The target was shikimate dehydrogenase from Enterobacteriaceae.

Target sequence: MVSGFTQVVAVIGHPITQVKSPENFNRYFAGQGQDSVMIPVDIVPEAVADYLNALRGWQNMSGVLVTVPHKQRVASLVDELTPRARHLNAVNVVRKLPDGRLQGDMLDGVGFLLAAKMRGFQACGKKSAAVRLRRA

Starting antibody Fv, numbered sequentially along each chain: VH: EVQLVESGGGLVQPGGSLRLSCAASGFTFEAYGMHWVRQAPGKGLEWVASILVFFGTTYYADSVKGRFTISADTSKNTAYLQMNSLRAEDTAVYYCARDIDGDDFWFYLAYWGQGTLVTVSS VL: DIQMTQSPSSLSASVGDRVTITCRASQSIYNNLAWYQQKPGKAPKLLIYSADILQSGVPSRFSGSRSGTDFTLTISSLQPEDFATYYCQQVYSDLATFGEGTKVEIK

No experimental measurements were used, and all structures and binding effects are computational predictions.

In the first step, incorporating VH Phe55Ile/VL Tyr30Glu greatly reduced predicted affinity. VH Phe55 had rested against target Asn24, Phe25, Tyr28, Val110 and Leu113, whereas VL Tyr30 only grazed target Thr17. The variant could not be placed reliably. Losing an aromatic ring from a largely hydrophobic patch was the likelier cause, although the substitutions were not separated.

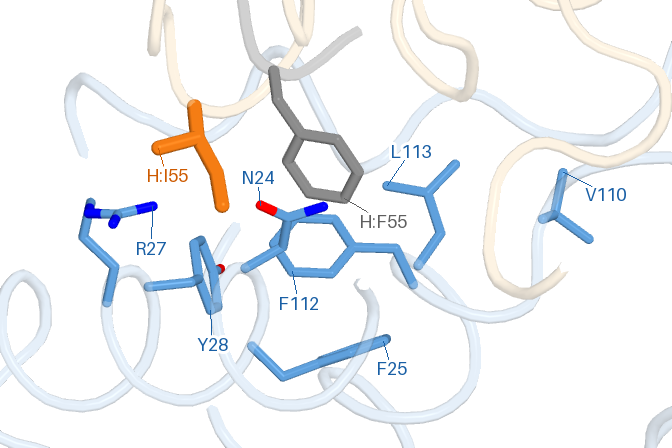
VH Phe55Ile near target Asn24, Phe25 and Tyr28, with the old side chain gray, the new one orange and target residues blue. Dashes in these pictures mark polar contacts in a single prediction; the discussion ignores those that don't recur across predictions.

The VH Leu52Tyr/Trp106His variant, set against the starting baseline, was a weaker predicted binder. Tyr52 made fuller contact with target Asn24 than leucine had, but His106 kept only target Lys20, giving up the tryptophan's contacts with Ser21 and Val110. The pose shifted, and VH Phe54 left target Leu114. The smaller, more polar ring may have covered this surface less well.

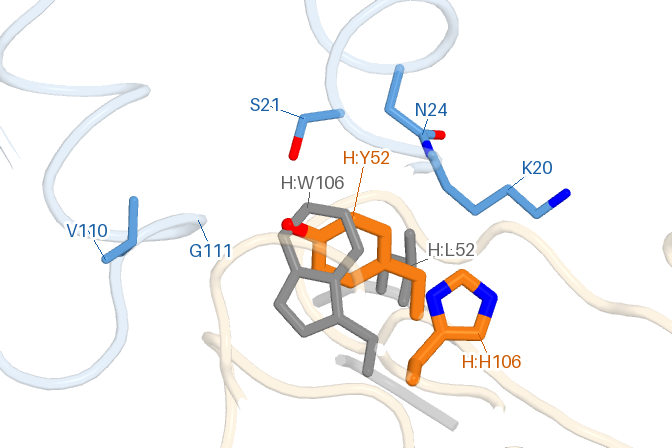
VH Trp106His and Leu52Tyr with target Lys20, Ser21, Asn24 and Val110.

With VH Tyr32Lys/Leu52Phe/Phe55Asp/Gly102Ile applied, predicted binding was sharply reduced, and no dependable complex emerged. Tyr32 had hydrogen-bonded to target Asp108, while Leu52 and Gly102 had lain at the edge of contact with target Asn24 and Gly109, respectively. Replacing Phe55 with a carboxylate ill suited its hydrophobic surroundings, though any of the substitutions could have contributed.

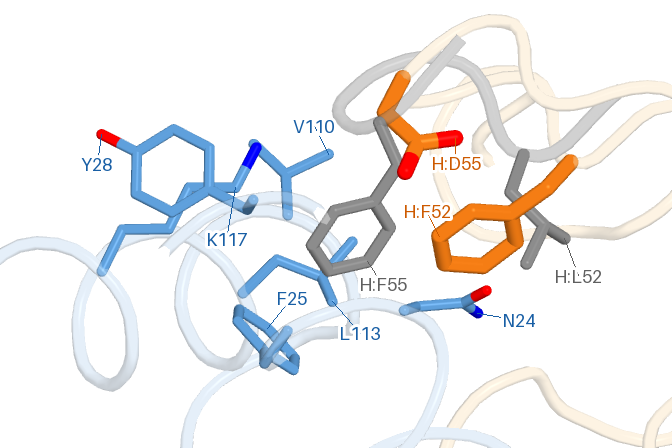
VH Phe55Asp and Leu52Phe with target Asn24, Phe25, Tyr28 and Leu113.

Incorporating VH Thr57Tyr alone boosted predicted affinity. Threonine had offered a hydrogen bond to target Asn24. Tyrosine lay against target Asn24 and Arg27 and hydrogen-bonded to the backbone at Asn24 and Tyr28. Its longer reach apparently let it cover more of this helix while retaining a polar group, and the variant became the baseline.

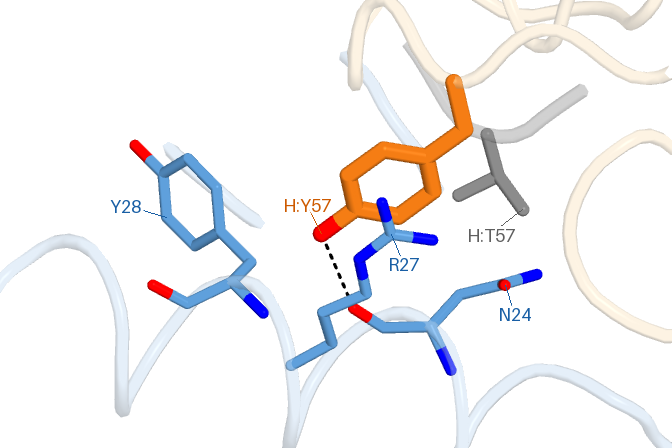
VH Thr57Tyr beside target Asn24, Arg27 and Tyr28.

Set against that baseline, the VH Tyr32Thr/Tyr57Thr/Asp104Met/Phe105Gln variant was predicted to bind far more weakly, and its position on the target was uncertain. It removed the rings that had met target Gly109 (from Tyr32), Asn24 and Arg27 (from Tyr57), and Gln18 and Val68 (from Phe105). Methionine was also a poor chemical substitute for Asp104, which had hydrogen-bonded to target Ser21 and Thr67.

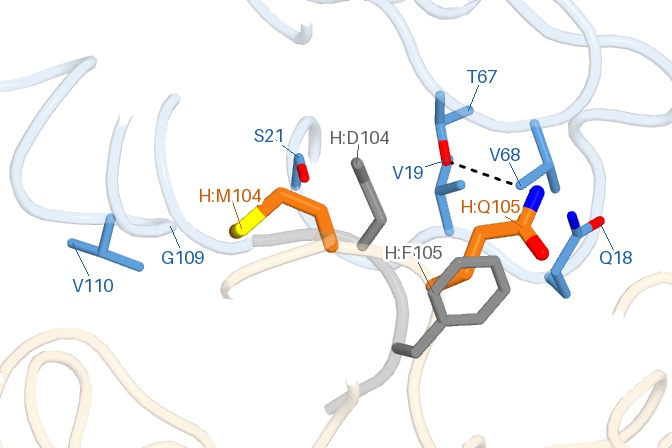
VH Asp104Met and Phe105Gln with target Gln18, Ser21, Thr67 and Val68.

With VH Thr28Arg/Tyr57Thr/Asp101Tyr/Phe105Thr applied, modelled binding was enhanced, and this design became the baseline. Where Thr28 had only brushed target Asp108, arginine formed a salt bridge with it and lay against Val110. Tyr101 reached target Met106, whereas aspartate had held no lasting contact. Thr57 hydrogen-bonded to target Asn24 and Arg27, and Thr105 retained only faint contacts near target Val68.

The pose also shifted, bringing VH Glu30 against target Val110 and VH Ala31 into a backbone hydrogen bond with target Gly109, while VL Tyr92 lost its bond to target Lys20. The gains around the target's Asp108 loop plausibly outweighed the removal of the rings at VH 57 and 105.

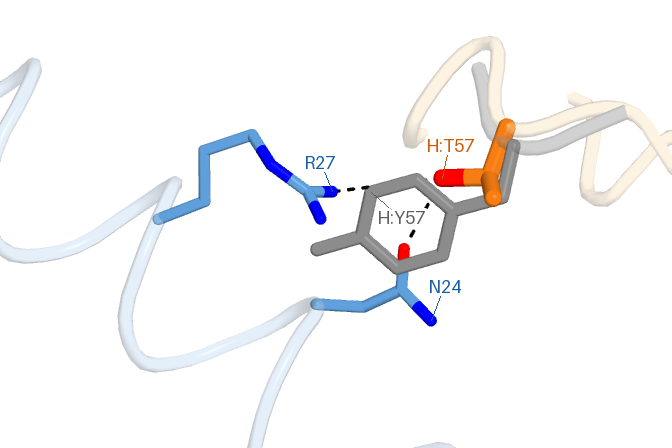
VH Tyr57Thr beside target Asn24 and Arg27, with the old binder laid onto the new pose.

Incorporating VH Ala31Phe/Gly102Pro together with VL Asn32Asp/Asp94Trp lowered predicted affinity substantially. Ala31 had fitted against target Asp108, Gly109 and Val110, but phenylalanine met only Asp108 and lacked the backbone bond to Gly109. Pro102 also lay against target Asp108, and VL Asp32 preserved the contact with target Gln18. VL Trp94 still touched target Lys20 but could not form the salt bridge that aspartate had. VH Arg28 and Glu30 both left target Val110, suggesting that added bulk had disturbed the close approach to this region.

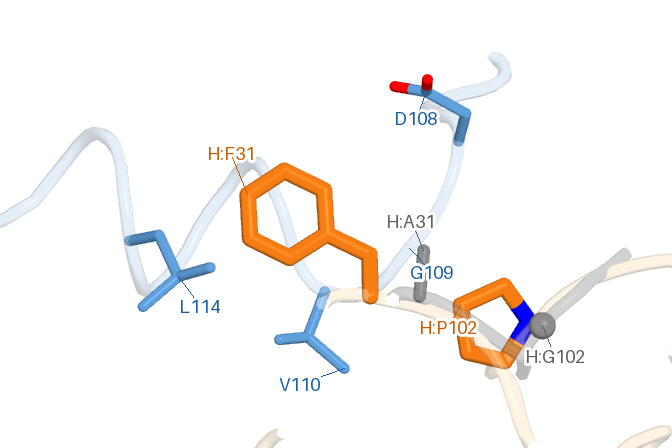
VH Ala31Phe and Gly102Pro with target Asp108, Gly109 and Val110.

The VH Phe55Asn/VL Asp94Arg variant was a much weaker predicted binder than the baseline and yielded no trustworthy model. Asparagine withdrew the ring from target Asn24, Phe25 and Tyr28, while arginine put a positive charge where aspartate had paired with target Lys20. Either loss of hydrophobic contact or charge repulsion could have been responsible.

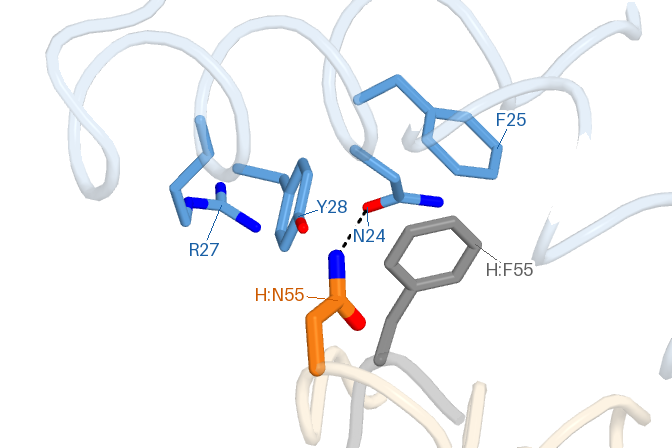
VH Phe55Asn near target Asn24, Phe25, Arg27 and Tyr28.

With VH Thr105Tyr and VL Tyr30Asn/Asn32His/Tyr92Thr applied, binding was expected to fall steeply. The local contacts offered little explanation. Tyr105 engaged target Val68 and Lys71 more fully, VL Asn30 and His32 kept target Pro15 and Gln18, respectively, and VL Thr92 exchanged a hydrogen bond to target Thr17 for a backbone bond with Lys20. The cost may have lain elsewhere, since VH Glu30 lost target Val110 and VH Ala31 lost target Gly109.

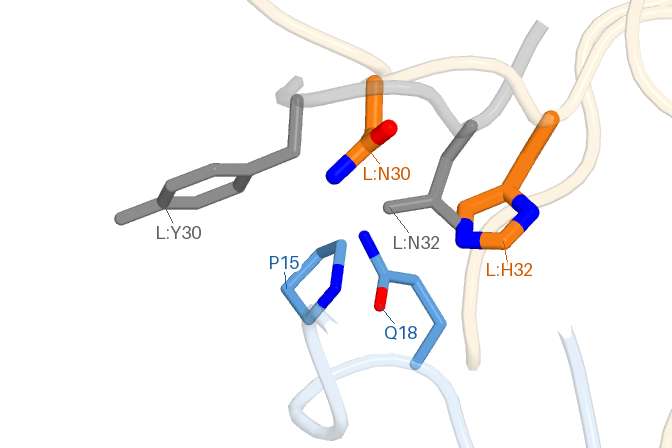
VL Asn32His and Tyr30Asn beside target Pro15 and Gln18.

Incorporating VH Tyr59Phe/Asp104His/Phe107Tyr with VL Tyr49Asn markedly reduced predicted affinity and left the binding mode unresolved. Tyr59 and Phe107, both of which stayed aromatic, had rested on target Lys20, and the framework residue VL Tyr49 had only skimmed target Val68. Asp104 had accepted hydrogen bonds from the backbone of target Lys20 and Ser21 and from the Ser21 side chain. A carboxylate suits exposed amides at the start of a helix, so its replacement was a plausible, though unisolated, cause.

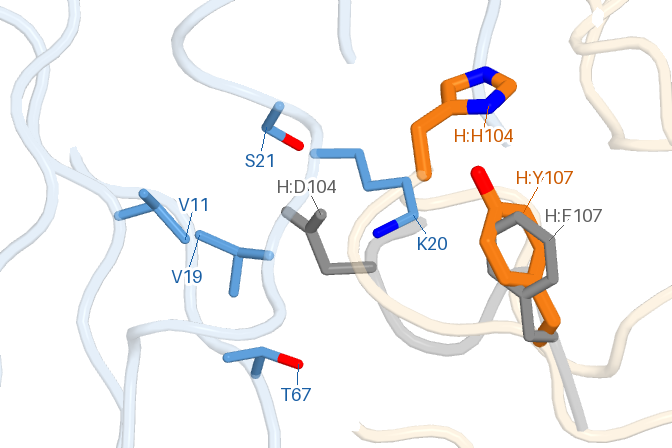
VH Asp104His and Phe107Tyr near target Val19, Lys20 and Ser21, with the variant laid onto the earlier design's pose.

The VH Arg28Tyr/VL Tyr30His variant was predicted to bind about as well as the baseline, which was retained. VH Tyr28 gave up the arginine's contacts with target Asp108 and Val110 and settled against target Lys127, while VL His30 remained on target Pro15. The salt bridge thus appeared dispensable in this combination. The contacts of VH Glu30 with target Val110 and VH Ala31 with the target Gly109 backbone also weakened or vanished, so their loss alone probably did not explain the earlier declines.

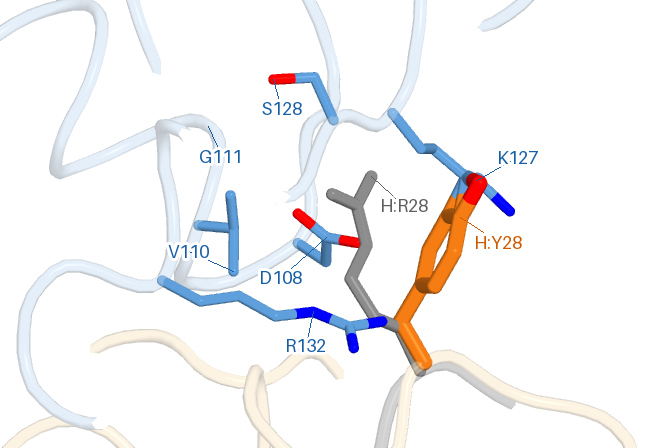
VH Arg28Tyr with target Asp108, Val110 and Lys127.

With the reversions VH Arg28Thr/Tyr101Asp applied, modelled binding was reduced. Thr28 made no persistent contact, and Asp101 traded the ring's contact with target Met106 for a backbone hydrogen bond to Gly109. VH Glu30 and Ala31 also lost contacts with the target's Asp108 to Val110 segment. This supported a contribution from Arg28 and Tyr101 as a pair, without apportioning it.

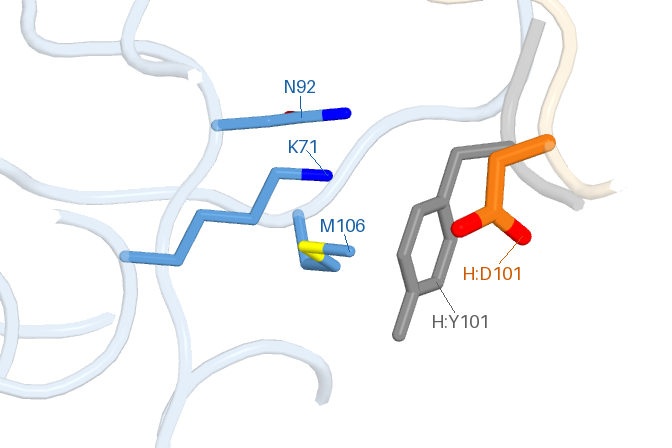
VH Tyr101Asp with target Lys71, Asn92 and Met106.

Incorporating VH Ala31Gly/VL Tyr92Thr raised predicted affinity, and both substitutions entered the baseline. Gly31 only lightly touched the target residues that alanine had fitted against, and VL Thr92 lost the hydrogen bond to target Thr17, so direct contacts did not explain the gain. However, VH Gly102 now formed the backbone bond with target Gly109, and VH Phe54 met target Val110. Smaller side chains may have let the loops settle more favorably, even though the salt bridge between VL Asp94 and target Lys20 was lost.

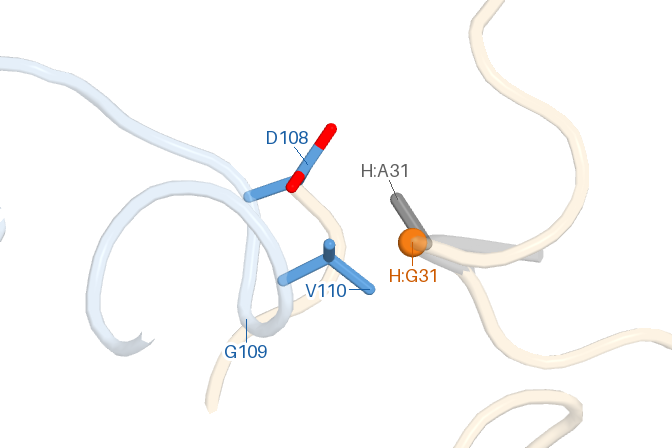
VH Ala31Gly beside target Asp108, Gly109 and Val110.

Compared with this baseline, the VH Tyr32His/Asp103Gln variant was a weaker predicted binder. His32 kept little of the tyrosine's contact with target Asp108. Gln103 hydrogen-bonded to target Asn92 and reached Leu65 and Gly109, but forfeited the aspartate's salt bridge with target Lys71. New hydrogen bonds from VH Tyr101 and Asp104 appeared, while the bond between VH Gly102 and target Gly109 disappeared. The added contacts apparently did not make up for those lost.

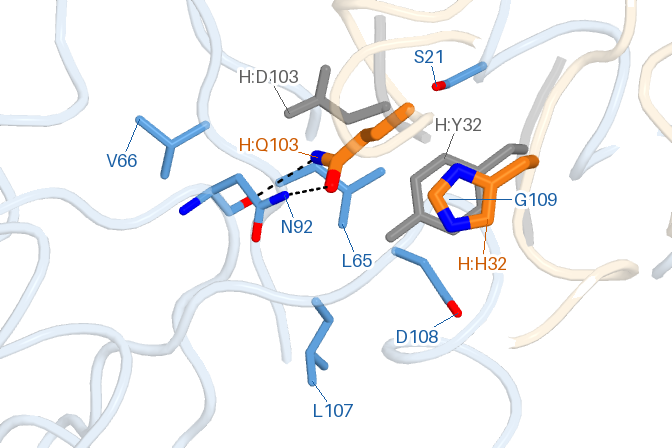
VH Asp103Gln and Tyr32His with target Leu65, Asn92, Asp108 and Gly109.

With VH Arg28Thr/Tyr101Asp applied to the newer baseline, predicted binding was again reduced. Thr28 only grazed target Asp108, losing both the salt bridge and the contact with Val110. Asp101 stayed against target Met106 and formed a salt bridge with Lys71, on which the tyrosine had rested, but this seemingly did not compensate.

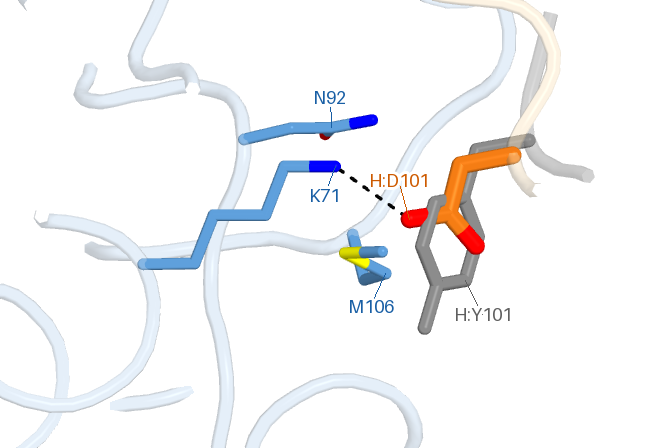
VH Tyr101Asp near target Lys71, Asn92 and Met106.

The best design overall therefore carried VH Thr28Arg/Ala31Gly/Asp101Tyr/Phe105Thr and VL Tyr92Thr. Its interface was modelled with confidence, and it was predicted to bind far better than the starting antibody.

Final sequence: VH: EVQLVESGGGLVQPGGSLRLSCAASGFRFEGYGMHWVRQAPGKGLEWVASILVFFGTTYYADSVKGRFTISADTSKNTAYLQMNSLRAEDTAVYYCARDIYGDDTWFYLAYWGQGTLVTVSS VL: DIQMTQSPSSLSASVGDRVTITCRASQSIYNNLAWYQQKPGKAPKLLIYSADILQSGVPSRFSGSRSGTDFTLTISSLQPEDFATYYCQQVTSDLATFGEGTKVEIK

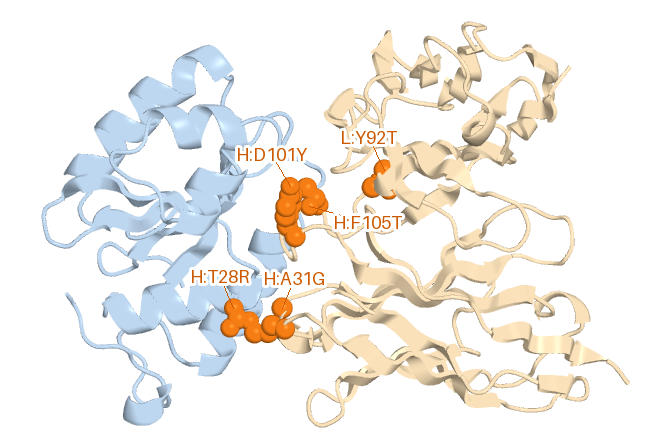
The final complex, with the target pale blue, the binder pale orange and side chains that differ from the start as orange spheres.

Taken together, the predictions favored aromatic residues at VH 54 and 55, covering the target surface formed by Phe25, Tyr28, Val110 and Leu113. They favored aspartate at VH 103, facing target Lys71 and Asn92, and at VH 104, facing the backbone of target Lys20 and Ser21. Rings at VH 59, 106 and 107 accompanied these, lying against target Lys20. Around target Met106 to Val110, the preferred combination was VH Arg28, Tyr32 and Tyr101, with glycines at VH 31 and 102 allowing a close backbone approach. VH 57 accommodated threonine or tyrosine, both able to hydrogen-bond to target Asn24, while VL supplied peripheral contacts with target Pro15, Gln18 and Val68.

The predictions disfavored variants that removed the ring at VH 55, shrank it at VH 32 or 106, replaced the aspartates at VH 103 and 104, or added bulk at VH 31 and 102. Because these substitutions were always made alongside others, each preference remained an inference.